# Designing an antibody Fv against a fungal DEK-C domain protein

The target was a DEK-C domain-containing protein from Agaricomycetidae, possibly just one domain of it. The site comprised a loop and the neighbouring helices. All structures and binding effects described here were inferred by computation, not observed experimentally.

Target: MPMPVGGGGFDVGGGGPSDAELEGAVQDVLRNADLNTVTKREVRRTLEERFGMDLMSRKATINAVIDMVLLSQ

Starting Fv: VH: EVKLEESGGGLVQPGGSMKLSCAASGFTLSKYRMNWVRQSPEKGLEWVAEITIPSFNNAIYYAESVKERFTILRDDSKSSVYLQMNSLRAEDTGIYYCSRDPIGLSGRTPAPFGVWGAGTTVTVSS VL: DIQMTQSPTSLSASVGETVTITCRTSENIDNDLTWYQQKQGKSPQVLVYNANNLADGVPSRFSGSGSGTQYSLKINSLQPEDFGTYYCQHDDQLPTTFGGGTKLEIK

The predicted pose of the binder on its target:
């Protein structure tokens, strides 16, 4: 897998939640929600409150996790 | 039958105030996000405000153009949503609709959704 | 804010024809797109939700398609009751925004 030009730009800090942490949080939110009325943007906003940070850059990941959790139901 | 009925529109001078009401019937209002959307020839359909449900802390959101001038309120005991509009401007002129949020995550049992009222007209003019 | 660009702005067609209306978005909205029909003097009514799901009571001659930043509403075999104005809307993030509308007129 090619590296970006400019060297090893790996994130060495724990700034945001891992995919596993997002999955657990999504499961938590959906367990307490009415699935007929809750939206993906509401789930994302709830996650932002929990983690205390903007998660817009993680939108695609969060939406995919929501879909995965809904399919496992 | 799920139904929304707006009222309270009319003619108002710039700088004035007006309160719109939306009476909901046929569903449990407290289970749904509710929105105000307005329509004008110049701007088309424009979202105005949203009030969410208790499981999401009853969060309230406003379009930037109305922020700090409009207040959305919900009274579940009266099955009603309100829009208090202050410091009205000519650009606030339009037909105001209340609507029940058209989309949830469940694909299994969409209750009647995407419900809009018939609208109430607000005219802001000298 | 996500910009919603509908095309065409207006369209003339005859009963029996098939038409397609498009909605382009300035960013991916993950199929969080609703199509509305508005008849003269009435409020908008939902036709299609989640890009491709037909709302209850809507005739099967309507269909939605697309993904990402491009979406379409197709109306097969136009009927007299199909003339009016059509809008797309996203609800991916706030503010939720609408397209500028497509006025479908009888030829």
């Amino acid at each position: 897998m090619p590296m970006p030009v400019g060297g090893g730009g790996f994130d060495v800090g724990g700034g945001g939640p891992s995919d596993a942490e997002l999955e657990g949080a999504v499961q938590d939110v959906l367990r307490n929600a009415d699935l007929n009325t809750v939206t993906k943007r509401e789930v994302r906003r709830t996650l932002e409150e929990r983690f205390g940070m903007d998660l817009m850059s993680r939108k695609a990941t969060i939406n995919a996790v929501i879909d995965m959790v809904l399919l496992s139901q | 039958e799920v139904k929304l009925e707006e009222s309270g529109g009319g003619l108002v001078q710039p700088g004035g105030s007006m309160k719109l009401s939306c009476a909901a019937s046929g569903f449990t209002l407290s289970k749904y996000r509710m929105n105000w959307v307005r329509q004008s020839p110049e701007k088309g359909l424009e979202w105005v405000a949203e009030i969410t449900i208790p499981s999401f802390n009853n969060a309230i959101y406003y379009a930037e153009s109305v922020k700090e001038r409009f207040t959305i309120l919900r009274d579940d005991s009266k099955s009603s949503v309100y829009l208090q509009m202050n410091s009205l401007r000519a650009e606030d002129t339009g037909i105001y609709y209340c609507s029940r949020d058209p989309i949830g995550l469940s694909g299994r049992t969409p209750a009647p959704f995407g419900v809009w009222g018939a609208g109430t007209t607000v005219t802001v003019s000298s | 804010d996500i910009q919603m660009t509908q095309s065409p702005t207006s369209l003339s067609a005859s009963v029996g024809e098939t038409v397609t209306i498009t909605c382009r978005t300035s960013e991916n909205i993950d199929n969080d797109l609703t199509w509305y029909q508005q008849k003269q003097g009435k409020s908008p009514q939902v036709l299609v939700y989640n890009a491709n799901n037909l709302a209850d009571g809507v005739p099967s001659r309507f269909s939605g398609s697309g993904s990402g930043t491009q979406y379409s509403l197709k109306i097969n075999s136009l009927q007299p009751e199909d003339f009016g104005t059509y809008y797309c809307q996203h609800d991916d993030q706030l503010p939720t925004t609408f397209g500028g509308g497509t006025k479908l007129e009888i030829k």

Numbering runs sequentially along each chain, without an antibody numbering scheme. Antibody residues are labelled heavy-chain or light-chain, and unlabelled residues are the target's. Each candidate was built from and compared with the incumbent, the best design so far.

## Heavy-chain CDR3 and the target loop

The first candidate carried heavy-chain S106L. The serine had hydrogen-bonded to target Asn36 and, backbone to backbone, to Leu35. The change was predicted to improve binding and was kept. Leucine gave up those bonds but rested against Leu35, suggesting that hydrophobic contact was worth more here.

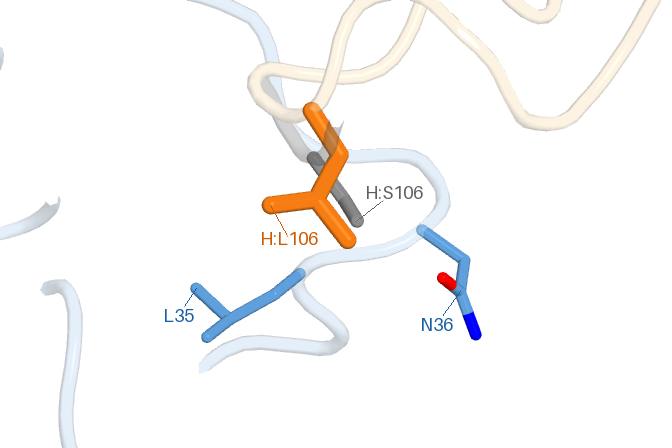
Heavy-chain S106L beside target Leu35 and Asn36, with the old side chain gray, the new one orange and target residues blue. These views use one predicted model apiece and draw its polar contacts as dashes; some don't hold up in repeat predictions, and the text doesn't count them.

Heavy-chain I103G removed a side chain that only grazed target Thr37, Val38 and Thr39. This candidate was predicted to bind better and became the incumbent. The glycine made little contact itself, but neighbouring heavy-chain Gly104 gained backbone hydrogen bonds to Thr37 and Val38. Less bulk and more flexibility probably let the two backbones pair.

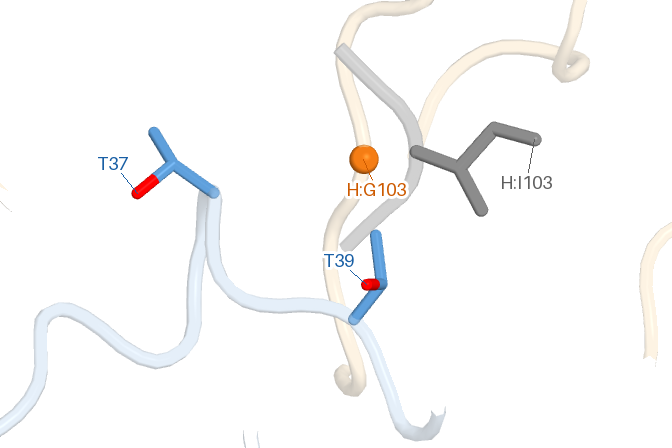
Heavy-chain I103G with target Thr37 and Thr39.

Heavy-chain P102E replaced a proline that brushed Asn36 and Thr37. Predicted affinity was essentially unchanged, so the incumbent stayed. Glutamate found no lasting partner, and both the heavy-chain Gly104 backbone bonds and the salt bridge from heavy-chain Arg33 to Glu42 disappeared. The contacts did not explain why this cost so little.

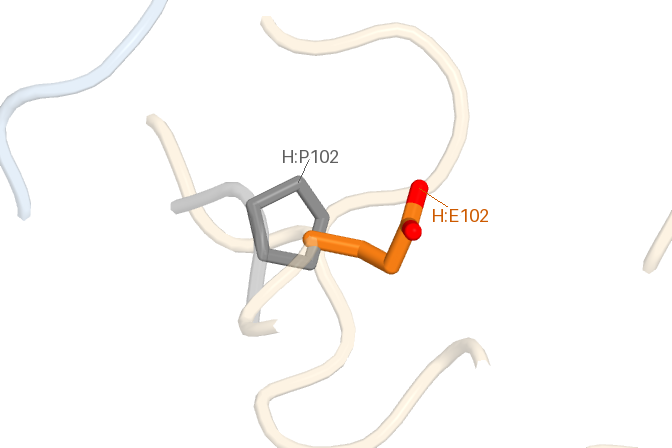
Heavy-chain P102E, with no target residue near enough to draw.

Next came heavy-chain T109N with light-chain D32S, at positions that had no stable contact with the target. The pair was expected to enhance affinity, and both were carried forward. The asparagine hydrogen-bonded to the backbone of Asn36, while the serine remained out of contact. That bond was a plausible contributor, but neither change was tested alone.

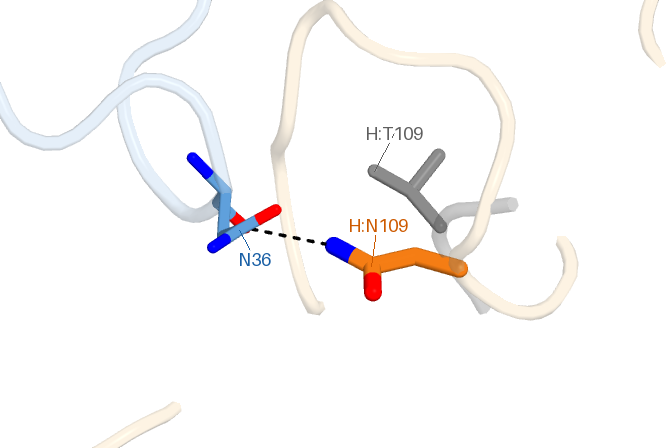
Heavy-chain T109N with target Asn36.

## Light-chain CDR3 and heavy-chain CDR1 at the charged helices

Light-chain D92H altered an aspartate that formed salt bridges with target Arg44 and Lys59 and a hydrogen bond with Asn63. The candidate was predicted to bind much worse. Histidine retained a backbone bond to Arg44 and contact with Lys59, but lost the bridges and the Asn63 bond. A mostly neutral ring was probably a poor substitute for a carboxylate between positive charges.

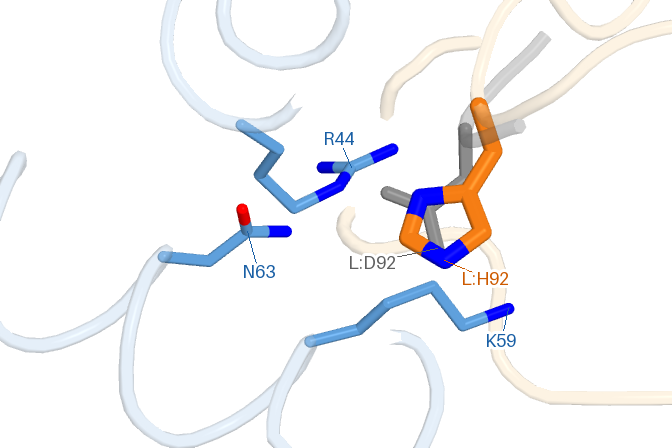
Light-chain D92H among target Arg44, Lys59 and Asn63.

Heavy-chain R33K exchanged one basic residue for another. The arginine had bonded to the Thr37 backbone, lain against Thr39 and Glu42, and formed a salt bridge with Glu42. The change was expected to reduce affinity sharply. Lysine kept the bridge but lost Thr37 and Thr39 and sat near the like-charged Arg41. Arginine's broad guanidinium group apparently supplied more than charge.

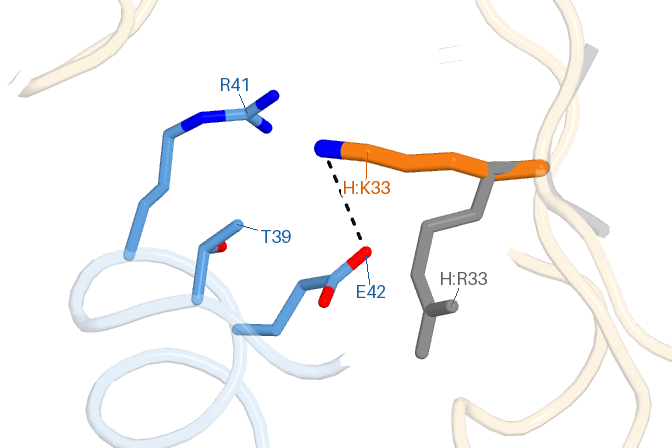
Heavy-chain R33K with target Thr39, Arg41 and Glu42, the old binder superimposed on the new pose.

## The heavy-chain loops around Thr37

In CDR2, heavy-chain I53N replaced an isoleucine in marginal contact with Thr37. It was predicted to impair binding. Asparagine touched Thr37 just as lightly, while heavy-chain Arg33 lost Thr39 and heavy-chain Phe56 lost Arg45. The isoleucine may have helped position these neighbours.

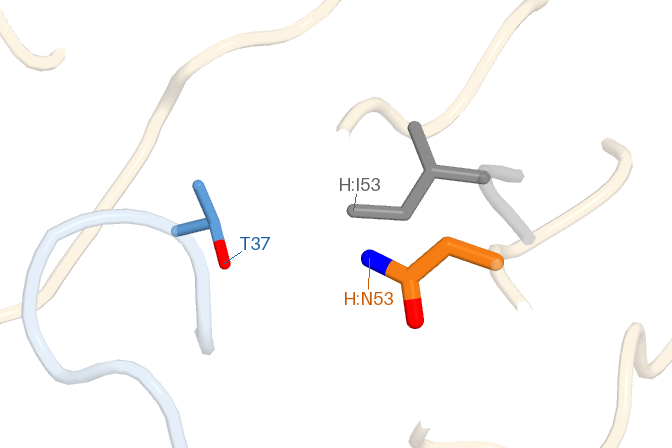
Heavy-chain I53N near target Thr37.

Heavy-chain G104L added a side chain where glycine had paired with the backbone of Thr37 and Val38. A large reduction in affinity was expected. Leucine lost that pairing and merely skimmed Val38 and Thr39, and heavy-chain Leu105 lost its backbone bond to Leu35. Such a close approach probably left no room for bulk.

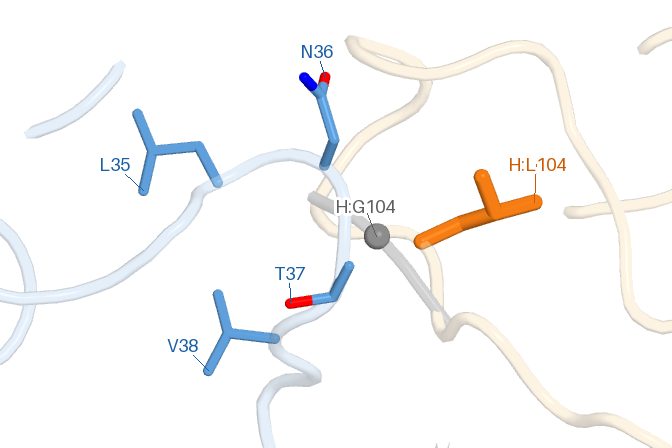
Heavy-chain G104L beside target Leu35, Asn36, Thr37 and Val38.

Another candidate combined heavy-chain R33K, at the arginine spanning Thr37, Thr39 and Glu42, with heavy-chain D101G, at an aspartate just within reach of Arg41. It was predicted to bind far worse. Lysine held Thr37 and Glu42 but not Thr39, the new glycine had no steady partner, and heavy-chain Gly104 shifted its bonding to Asn36. R33K alone could have accounted for the loss, leaving the effect of D101G unclear.

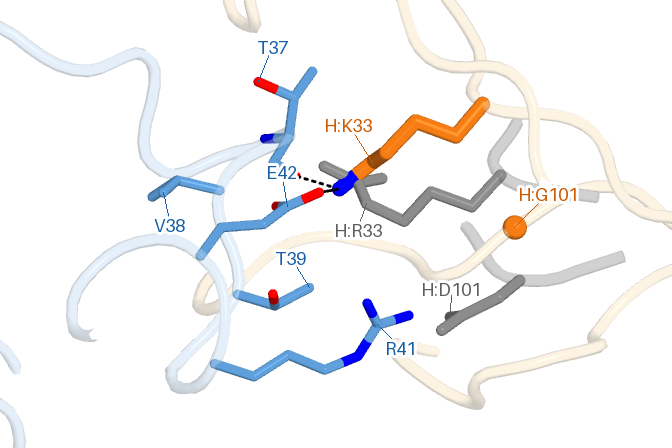
Heavy-chain R33K and D101G with target Thr37, Val38, Thr39, Arg41 and Glu42.

Heavy-chain P102T revisited the proline lying lightly against Asn36 and Thr37. This change was predicted to impair binding. Threonine made no persistent contact, and heavy-chain Gly104 lost its Thr37 bond. Since glutamate had been tolerated despite similar losses, neither these contacts nor proline's rigidity explained the result.

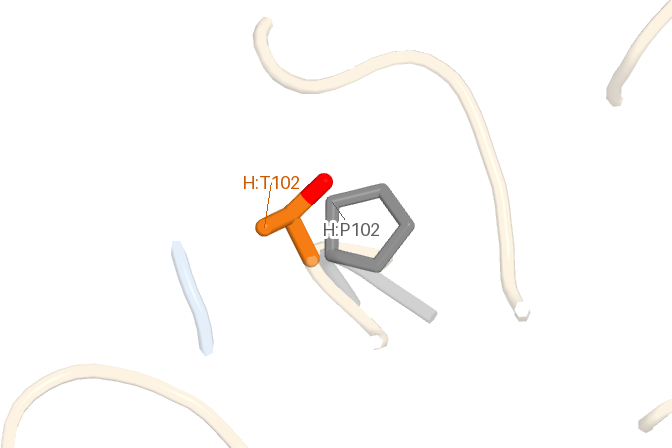
Heavy-chain P102T, with no target residue within drawing range.

Heavy-chain F56T and A111P were tried together. The phenylalanine had leaned on Glu42 and Arg45, whereas the alanine stood clear of the target. The candidate was predicted to bind about equally well and was not adopted. Threonine kept only Glu42, and proline added no contact. The aromatic ring seemed dispensable, unless the proline offset its loss.

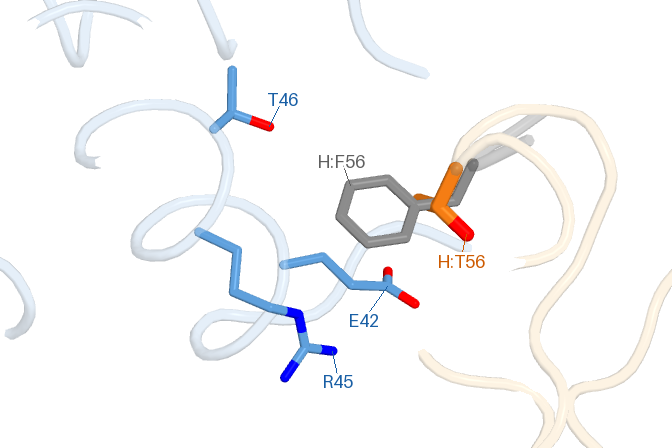
Heavy-chain F56T with target Glu42, Arg45 and Thr46.

Heavy-chain L105F enlarged a leucine nestled among Val38, Thr39, Lys40 and Leu70, with a backbone bond to Leu35. It was expected to reduce affinity. Phenylalanine retained only a glancing contact with Val38, while heavy-chain Leu106 moved from Leu35 to Val38 and Leu70. The rigid ring probably fitted this hollow poorly and displaced the loop.

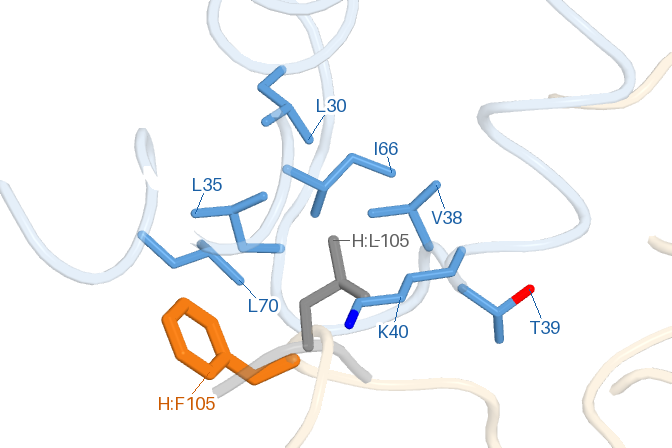
Heavy-chain L105F with target Leu30, Leu35, Val38, Thr39, Lys40, Ile66 and Leu70.

Heavy-chain R33K was then paired with heavy-chain R108K. The first arginine had engaged Thr37, Thr39 and Glu42, and the second had hydrogen-bonded to Asn36. The pair was predicted to impair binding severely. Heavy-chain Lys33 kept Glu42 but lost both threonines and lay near Arg41, and heavy-chain Lys108 hardly reached Asn36. With R33K present, the cost of R108K could not be separated out.

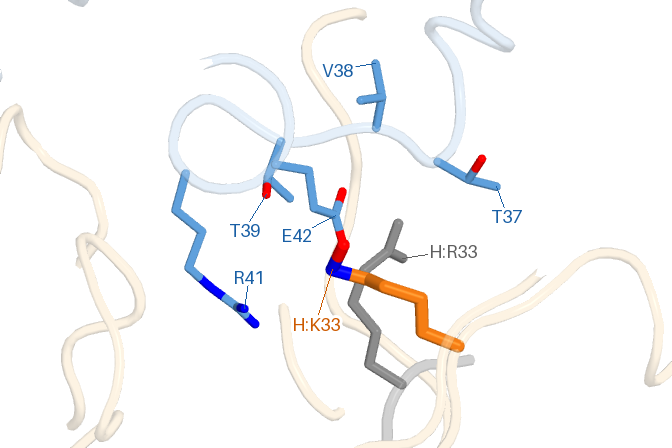
Heavy-chain R33K with target Thr37, Val38, Thr39, Arg41 and Glu42.

Combining heavy-chain R33K and F56T changed two residues touching Glu42, the arginine also reaching Thr37 and Thr39, and the phenylalanine Arg45. This candidate was predicted to bind much worse. Both replacements kept Glu42 and lysine kept Thr37, but the Thr39 and Arg45 contacts went. Every lysine variant had preserved the salt bridge and lost Thr39, suggesting that arginine's shape mattered.

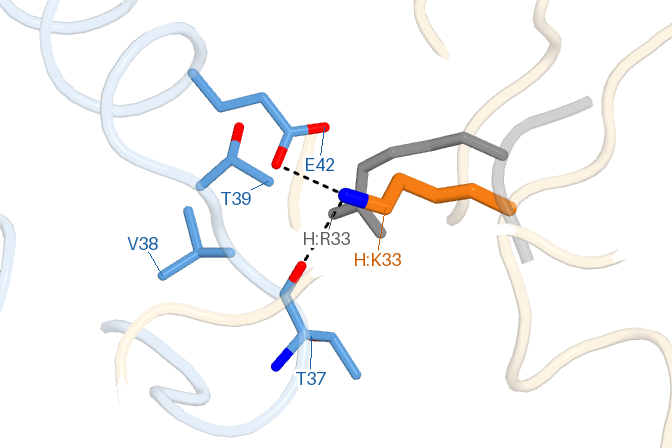
Heavy-chain R33K with target Thr37, Val38, Thr39 and Glu42.

## Around Lys40, Asn36 and Arg41

Light-chain D30E lengthened an aspartate that formed a salt bridge with target Lys40, touched Asn63 and sat near the like-charged Asp67. Affinity was expected to fall steeply. Glutamate lost the bridge and only brushed Lys59, Ala60 and Asn63, while light-chain Glu27 lost its bridge to Lys59. The extra methylene probably misplaced the charge.

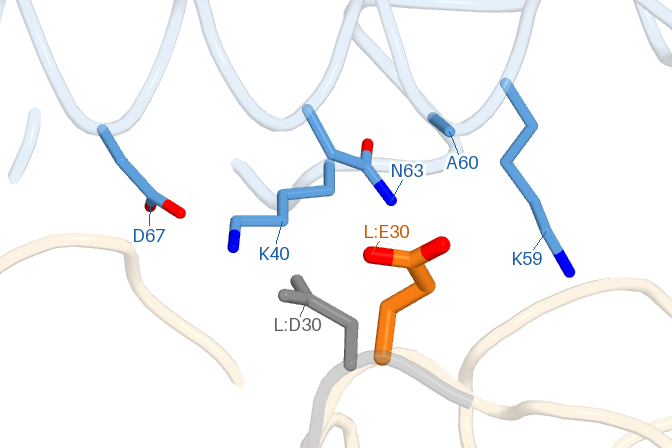
Light-chain D30E with target Lys40, Lys59, Ala60, Asn63 and Asp67.

Heavy-chain L106Q and N109Y replaced the leucine against Leu35 and the asparagine bonded to the Asn36 backbone. Together they were predicted to impair binding. Glutamine still touched Leu35 and added a backbone bond to it, but tyrosine found no stable partner. Weaker hydrophobic contact, the missing Asn36 bond or both may have been responsible.

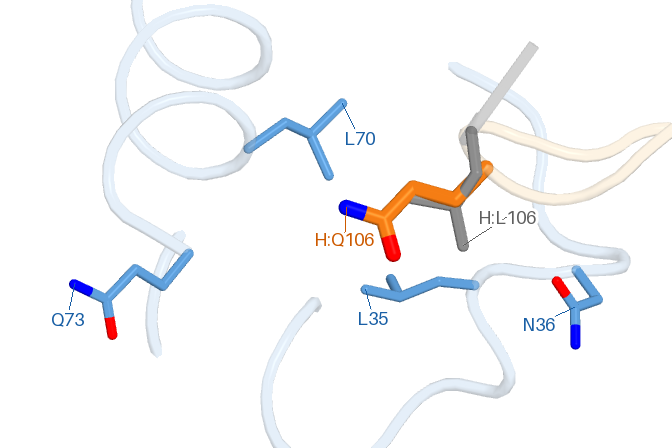
Heavy-chain L106Q with target Leu35, Asn36, Leu70 and Gln73.

Light-chain L94A shortened a leucine that lay against Arg41. The candidate was predicted to bind far worse. Alanine scarcely reached Arg41, suggesting that leucine had provided useful cover for the arginine's long side chain.

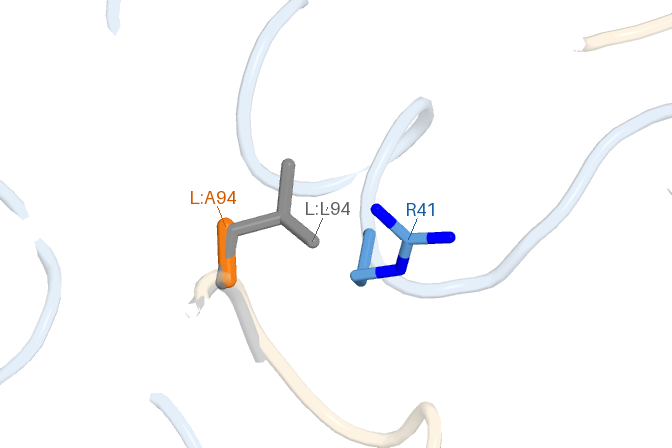
Light-chain L94A beside target Arg41.

## The interface as a whole

The best design carried heavy-chain I103G, S106L and T109N plus light-chain D32S. It was predicted to bind far better than the starting Fv, with a confidently modelled interface.

Final Fv: VH: EVKLEESGGGLVQPGGSMKLSCAASGFTLSKYRMNWVRQSPEKGLEWVAEITIPSFNNAIYYAESVKERFTILRDDSKSSVYLQMNSLRAEDTGIYYCSRDPGGLLGRNPAPFGVWGAGTTVTVSS VL: DIQMTQSPTSLSASVGETVTITCRTSENIDNSLTWYQQKQGKSPQVLVYNANNLADGVPSRFSGSGSGTQYSLKINSLQPEDFGTYYCQHDDQLPTTFGGGTKLEIK

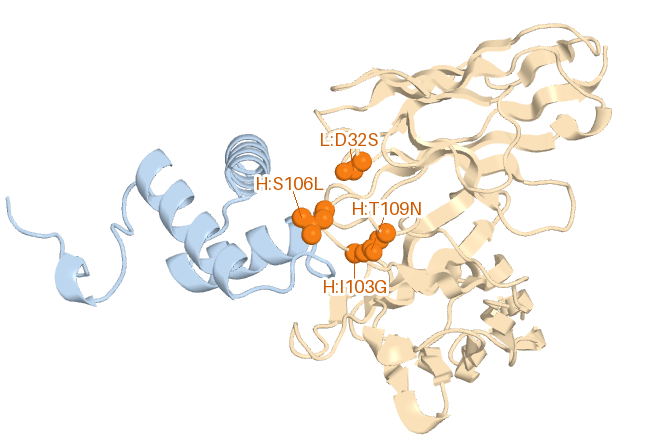
The final complex, with the target pale blue, the binder pale orange and side chains differing from the start shown as orange spheres.

Along the target loop from Leu35 to Thr39, the predictions favored close backbone pairing supported by hydrophobic contact. That meant glycines at heavy-chain 103 and 104 and leucines at heavy-chain 105 and 106. Heavy-chain Arg108 and Asn109 offered hydrogen bonds to Asn36, though their individual value was untested. Heavy-chain Ile53 was preferred to asparagine despite making little contact.

On the helices, the predictions favored precisely placed charges: heavy-chain Arg33 toward Glu42, light-chain Asp30 toward Lys40, and light-chain Asp92 between Arg44 and Lys59. Target Arg41 was met by light-chain Leu94 and by a salt bridge from heavy-chain Glu50, which was never varied. The predictions argued against bulk at heavy-chain 103 to 105 beyond these choices, against neutralising light-chain Asp92 and against trimming light-chain Leu94. Even charge-preserving swaps, lysine at heavy-chain 33 or glutamate at light-chain 30, carried a large predicted cost.